Recognizing a strand and helix surface on a Psychrobacillus acetyltransferase

A surface that mixes exposed backbone, oily side chains and flexible charges asks a binder to pair hydrogen bonds, cover nonpolar groups and accommodate both signs of charge at once. A GNAT family N-acetyltransferase from Psychrobacillus posed this problem to a 69-residue minibinder. All structures and changes in binding described here were computed, the latter from a model's assessment of each predicted interface, and none was measured.

Target sequence: MKGEMKMQIKMLQTEEDWQAVYPLIQQLRPHLTEDRYFELLKQMPTYQGLVIMDGALKAFIGFEECHNFYNERHIFVHDFVTNENDRSKGYGEMLMEALITHAKEYQFACIALESGIQRYDAHRFYETKMGFNKWCYSFRRKVFS

Starting binder sequence: SGEIPPAILLKIAFKLAEESGSPEKRRRYYEPFKRQWRVFEREAIGEVSPEELRRLREAKARLERRFGS

The two are predicted to dock like this:
Amino acid sequence: MKGEMKMQIKMLQTEEDWQAVYPLIQQLRPHLTEDRYFELLKQMPTYQGLVIMDGALKAFIGFEECHNFYNERHIFVHDFVTNENDRSKGYGEMLMEALITHAKEYQFACIALESGIQRYDAHRFYETKMGFNKWCYSFRRKVFS
Amino acid sequence: SGEIPPAILLKIAFKLAEESGSPEKRRRYYEPFKRQWRVFEREAIGEVSPEELRRLREAKARLERRFGS
């Protein structure tokens, strides 16, 4: 018997929710072990996540409320990944629109993110589909060799 | 619960479907929109005002004329 499966977007709330998301996050962060993932999450109490499900988990967006002197109170997106077998099916667009709706509801005026230099498809998605503008360069330096 | 209300997800699907003009994008947003409409009717229709329901029905009819044939 085939029941009609609904598409859902939900905020992650339980440890079980975060455990179910780990394989999808690992697609974006392939060196991240499950033990390290949970260790880091304990150090990130303000980190929140939204998922879109359509029978199975299709995409994840991880973000937090941030404050600094130039964006003031804003949302920063740390991780955004669509399951590799489900790309180009609109899940990313729907999930980002849900984050934008959330930001409006809680009166955030700004959503910011960083995207790796080589992620050209992601850059196009942000700029041409989701209304983002390039703003600044992000620089990183190792502290220890 | 953490679930984003079904009416909001439906409005997102409407917005994205209206921005599409190709058969590929039609499948991307219109087919899931049809599924989500049935979910909305079953689970959440009483959570919106009569005026908002009328606007949603008008949008649905518009999408069906554009993509439903």
């Amino acid at each position: 018997m085939k029941g009609e499966m609904k598409m859902q977007i939900k905020m992650l709330q339980t440890e079980e929710d975060w455990q179910a998301v780990y394989p999808l996050i690992q697609q974006l962060r392939p060196h991240l072990t499950e033990d390290r993932y949970f260790e880091l999450l304990k150090q990130m109490p303000t980190y929140q996540g939204l998922v879109i499900m359509d029978g199975a988990l299709k995409a994840f967006i991880g973000f937090e409320e941030c404050h600094n002197f130039y964006n003031e109170r804003h949302i920063f997106v740390h991780d955004f990944v669509t399951n590799e077998n489900d790309r180009s099916k609109g899940y990313g667009e729907m999930l980002m629109e849900a984050l934008i709706t959330h930001a409006k509801e809680y009166q955030f005026a700004c959503i910011a993110l960083e995207s790796g230099i080589q992620r050209y498809d992601a850059h196009r998605f942000y700029e041409t589909k989701m209304g983002f503008n390039k703003w600044c360069y992000s620089f990183r330096r190792k502290v220890f060799s | 619960s953490g679930e984003i209300p079904p009416a909001i997800l439906l409005k997102i699907a409407f917005k994205l479907a209206e921005e599409s003009g190709s058969p590929e994008k039609r499948r991307r947003y219109y087919e899931p929109f049809k599924r989500q409409w049935r979910v909305f009717e079953r689970e959440a229709i009483g959570e919106v005002s009569p005026e908002e329901l009328r606007r949603l029905r008008e949008a649905k009819a518009r999408l069906e004329r554009r993509f439903g044939s």

The binder's N-terminal loop lay along the target strand from Q8 to M11. Its first helix met target M94, E97 and A98, while its second reached the target loops around M7 and K89. Mutated positions below always belong to the binder.

The first design combined S to P at position 1 with E to F at position 3, and predicted affinity fell sharply. Binder S1 had hydrogen-bonded through backbone to target Q13, while E3 had formed a salt bridge with target K6 and a hydrogen bond with Q8. The variant had no reliable pose, and neither mutation could be blamed separately.

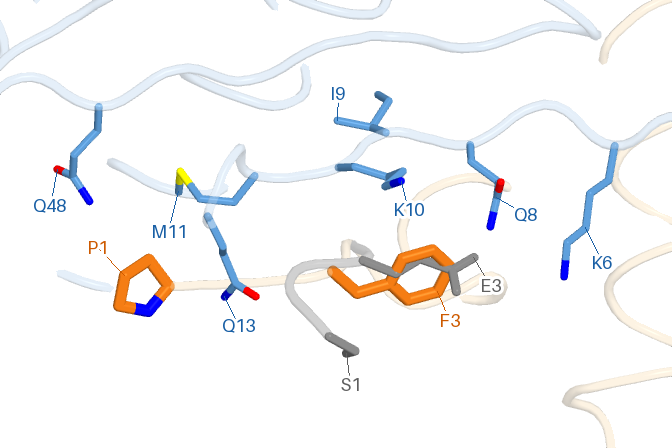
S to P at position 1 and E to F at position 3 near target K6, Q8 and Q13, with old side chains gray, new ones orange and target residues blue. The close-ups each come from a single predicted structure, whose polar contacts are dashed; the text goes by what most predictions agree on, which may be fewer bonds.

With E to Y at position 3, predicted affinity rose. The tyrosine gave up the glutamate's polar bonds and lay against target Q8, K10 and M53. A broad ring probably suited this strand because even glutamine and lysine offer nonpolar stems to cover. This design became the current lead.

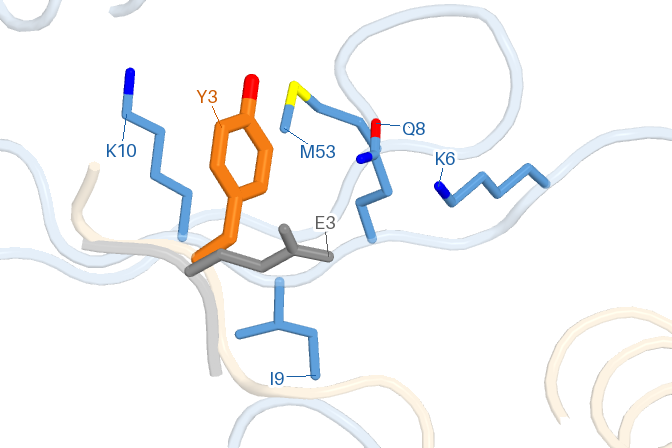
E to Y at position 3, with target K6, Q8, K10 and M53.

Pairing Y to L at position 29 with E to V at position 43 gave a design that ranked worse. Binder Y29 had touched and hydrogen-bonded to target E93, whereas leucine only grazed G90. Valine reached target M1 but could not keep the salt bridge to K6. Either loss might have mattered, and both mutations were dropped.

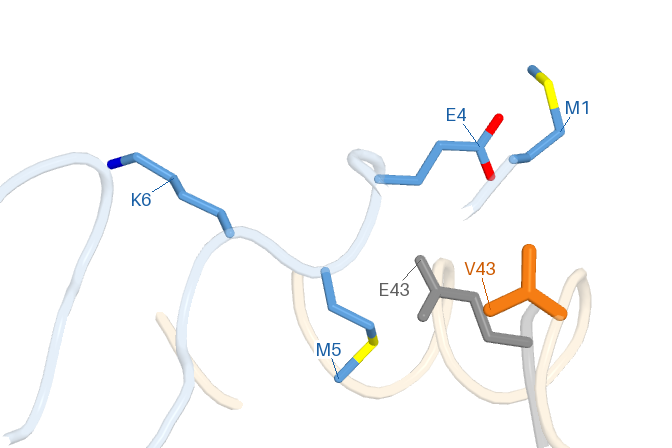
E to V at position 43, with target M1, E4, M5 and K6.

K to P at position 15 was expected to make a far weaker binder. The lysine had rested on target E97 and formed a salt bridge with it, and the variant could not be placed with confidence. Proline lacks both the charge and a backbone amide hydrogen, so it may also have disrupted the first helix.

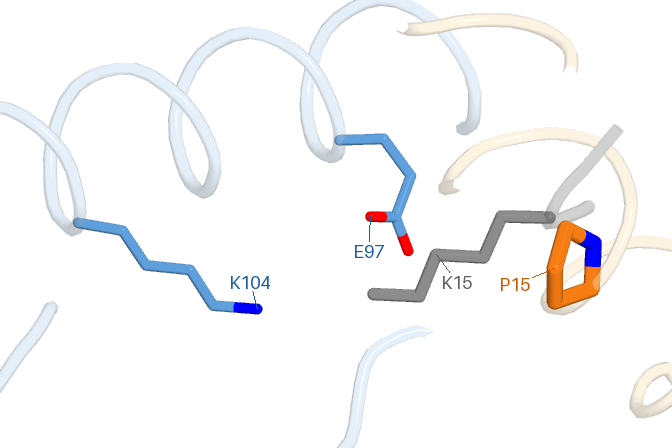
K to P at position 15, overlaid on the earlier design's pose beside target E97 and K104.

Predicted affinity was lower after Y to Q at position 3. Where tyrosine had covered target Q8, K10 and M53, glutamine only brushed Q8, I9 and K10. This supported the inference that the ring's broad face was useful, and tyrosine stayed.

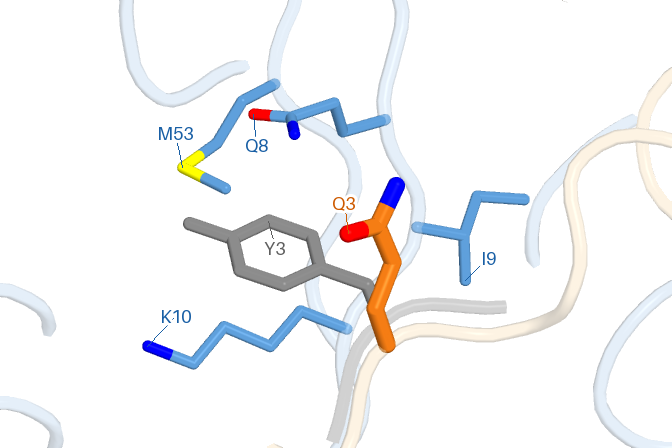
Y to Q at position 3, with target Q8, I9, K10 and M53.

The mutation P to Y at position 32, in the second helix, raised predicted affinity greatly. Proline had scarcely reached target M7. Tyrosine packed against both M7 and M94 and hydrogen-bonded to the backbone of target K89, while binder Y29 settled onto G90 and M94. Methionines mold well to aromatic rings, so the gain plausibly came from filling this space, perhaps helped by removing a proline from a helix. The design became the current lead.

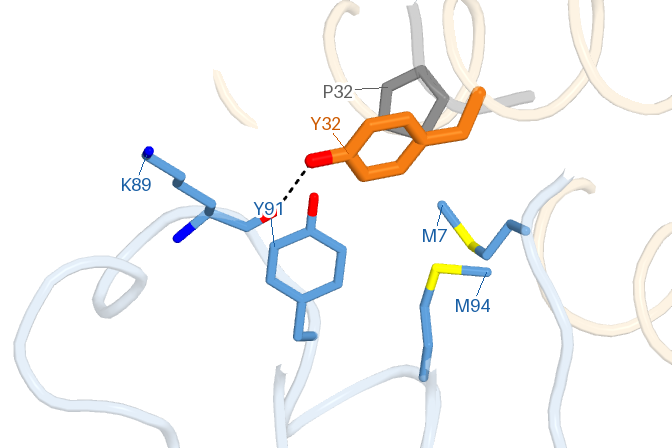
P to Y at position 32, with target M7, K89, Y91 and M94.

R to E at position 38 left predicted affinity essentially unchanged. The arginine had hydrogen-bonded to the backbone of target G3, and the glutamate found no lasting partner. That bond to the target's tip appeared dispensable, but the current lead was kept.

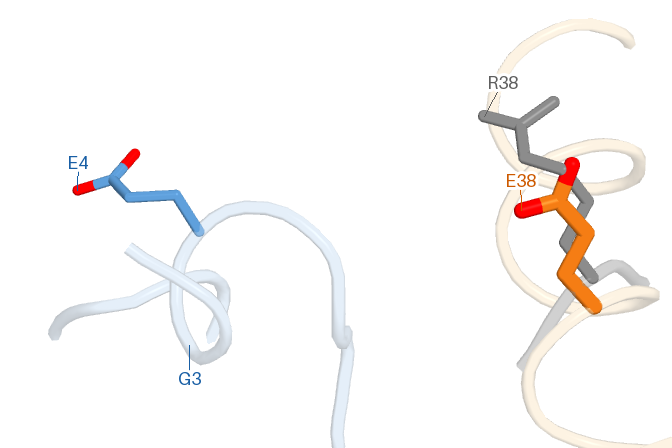
R to E at position 38, with target G3 and E4.

A design carrying G to S at position 2 and K to R at position 25 ranked about the same. Serine preserved the backbone pairing with target M11 and added contact with K10 and Q13. Arginine lost the lysine's salt bridge to target E93 and lay against the like-charged K129. The effects may have offset each other or simply been small, and neither mutation was retained.

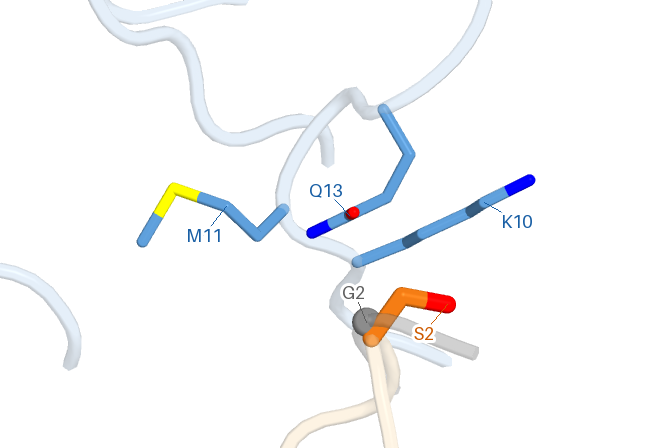
G to S at position 2, with target K10, M11 and Q13.

Together, A to L at position 13 and Y to F at position 29 were expected to give a stronger binder. Leucine packed against target M94, which alanine had hardly reached, although binder I12 lost its own contact there. Phenylalanine kept the tyrosine's contacts with target G90 and M94 and added E93. Closer nonpolar packing around M94 was a likely explanation, but the credit could not be divided. Both mutations entered the current lead.

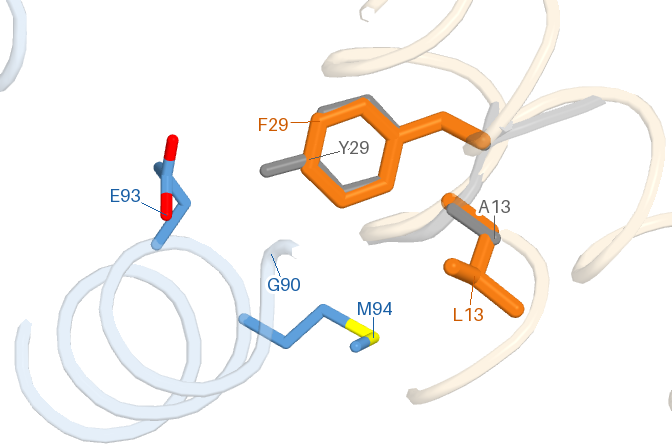
A to L at position 13 and Y to F at position 29, with target G90, E93 and M94.

Predicted affinity dropped steeply with L to K at position 9. Leucine had nestled against target M7 and I9. Lysine still touched M7 and hydrogen-bonded to its backbone, but lost I9. The new bond apparently could not repay the lost packing and the cost of bringing a charge into an oily patch, so leucine remained.

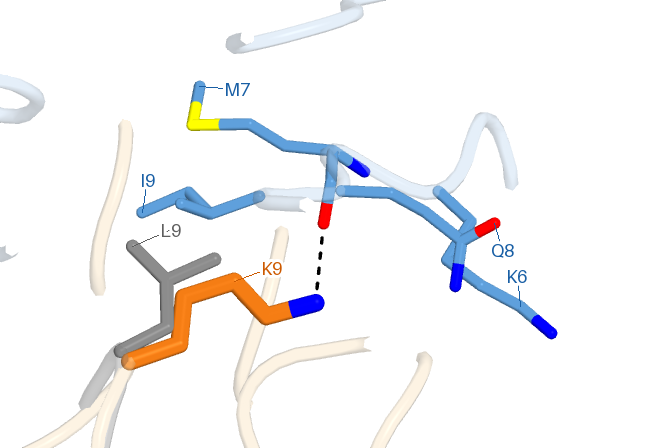
L to K at position 9, with target K6, M7, Q8 and I9.

After R to S at position 42, predicted affinity held steady. The salt bridge to target E4 disappeared and serine made no consistent contact, while binder R35 gained packing on target M5. Ion pairs at an interface's edge often contribute little because water competes for both charges. The mutation was not adopted.

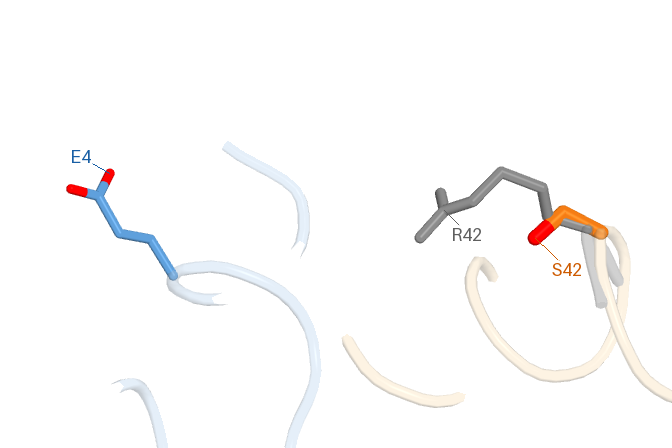
R to S at position 42, with target E4.

The combination of Y to M at position 3 and Y to F at position 32 ranked worse. Methionine still touched target Q8 and K10. Phenylalanine kept target M7 and M94 and added Y91, but had no hydroxyl for the K89 backbone. Losing that bond or the ring at position 3 could have explained the decline, and both tyrosines were kept.

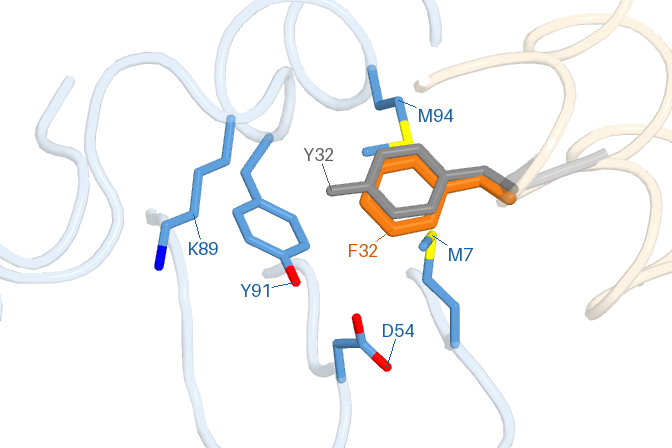
Y to F at position 32, with target M7, K89, Y91 and M94.

With L to A at position 13 and R to Y at position 35, predicted affinity was far lower. No dependable pose emerged. Binder L13 had covered target M94, while R35 had formed a salt bridge with target D54 and a hydrogen bond to the M5 backbone. Earlier designs had docked with alanine at position 13, which cast suspicion on the loss of arginine without isolating it. Both mutations were discarded.

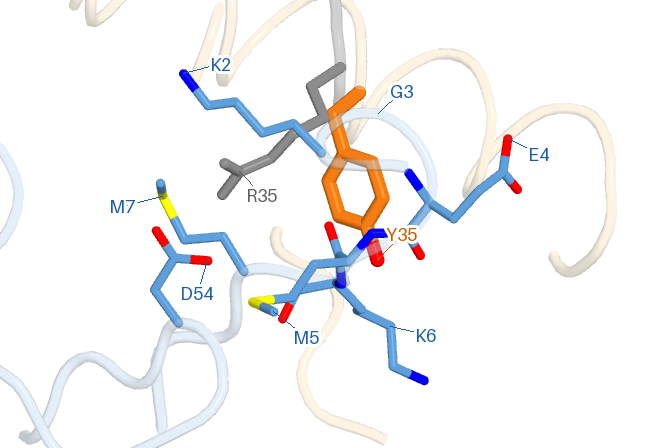
R to Y at position 35, overlaid on the earlier design's pose near target M5 and D54.

Y to M at position 3, this time with E to H at position 43, was expected to yield a weaker binder. Methionine held target Q8 but lost K10, and histidine replaced the salt bridge to target K6 with no stable contact. Each position had featured in other weaker designs, so either could have been responsible. The current lead stood.

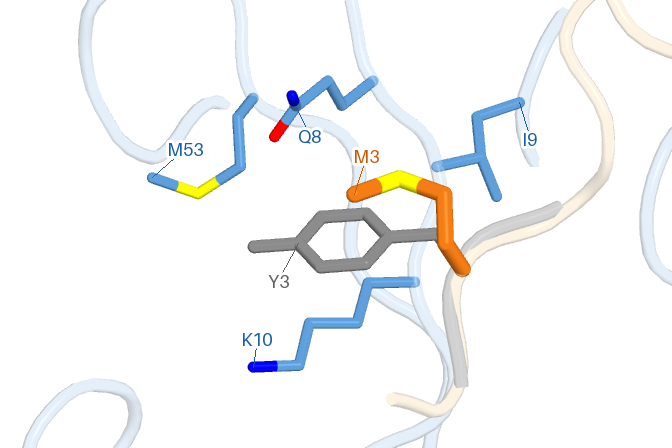
Y to M at position 3, with target Q8, I9, K10 and M53.

V to F at position 39 made no clear difference to predicted affinity. Valine had touched target K6, and the ring spread across E4, M5 and K6. Extra contact with this possibly mobile end of the target seemed to be worth little, and valine was kept.

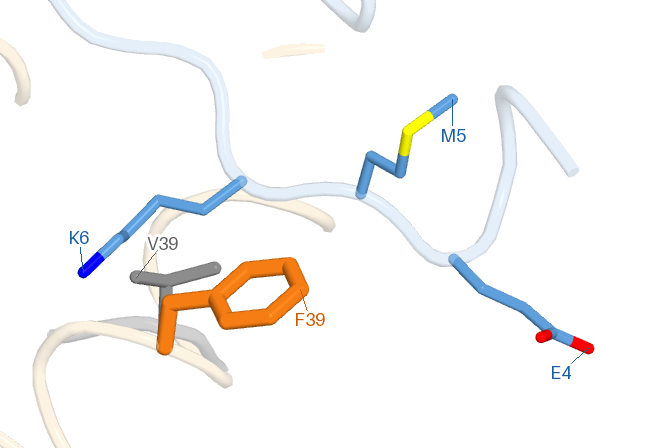
V to F at position 39, with target E4, M5 and K6.

Introducing I to M at position 4 and L to V at position 13 left the ranking much as it was. Methionine kept the backbone pairing and packing with target I9, exchanging L50 for A98. Valine only skimmed target M7 and M94, but binder I12 regained M94 and perhaps compensated. Neither mutation was carried forward.

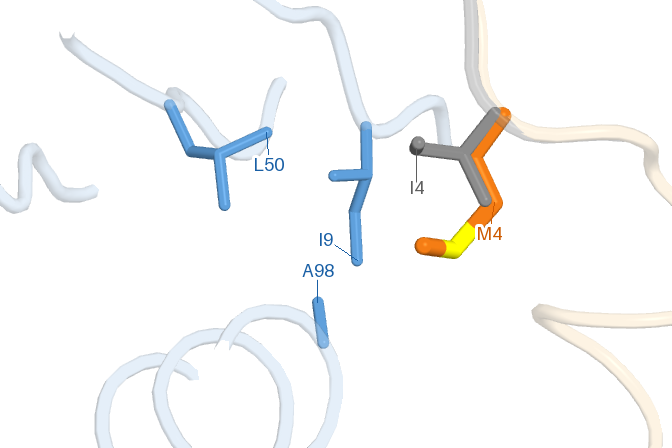
I to M at position 4, with target I9, L50 and A98.

The best design overall carried E to Y at position 3, A to L at position 13, Y to F at position 29 and P to Y at position 32. It had a confidently modelled interface and was expected to be a far stronger binder than the starting design.

Final binder sequence: SGYIPPAILLKILFKLAEESGSPEKRRRFYEYFKRQWRVFEREAIGEVSPEELRRLREAKARLERRFGS

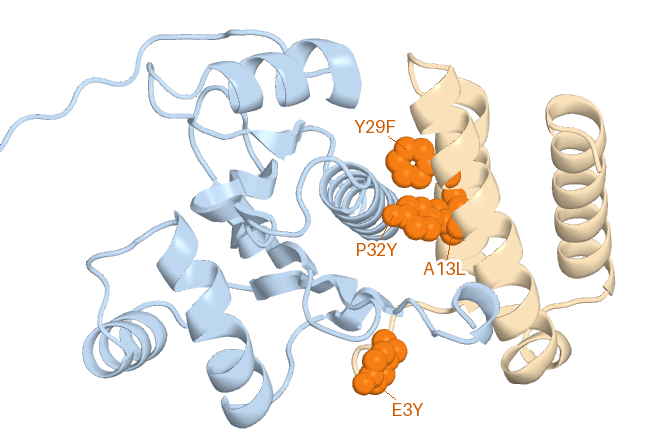
The whole final complex, with the target pale blue, the binder pale orange and side chains that differ from the start as orange spheres.

The predictions favored a binder that covered the nonpolar patch formed by target M7, I9 and M94. This meant leucine at position 9 and tyrosine at position 32, whose ring met both methionines while bonding to the K89 backbone. Leucine at 13 and phenylalanine at 29 were favored as a pair, with some apparent latitude in size at 13. Along the target strand, the best design paired backbone through positions 2 and 4 and laid a tyrosine at position 3 over Q8 and K10.

Around this core, the predictions supported keeping binder K15 opposite target E97 and, less certainly, binder R35 opposite D54 and E43 opposite K6. They argued against a charge at position 9, a proline at 15 and trading the tyrosine at 3 for a narrower side chain. Changes at positions 38, 39 and 42, facing the target's N-terminal tip, made little predicted difference, whereas the gains came from fitting rings and nonpolar side chains to the strand and the methionine patch.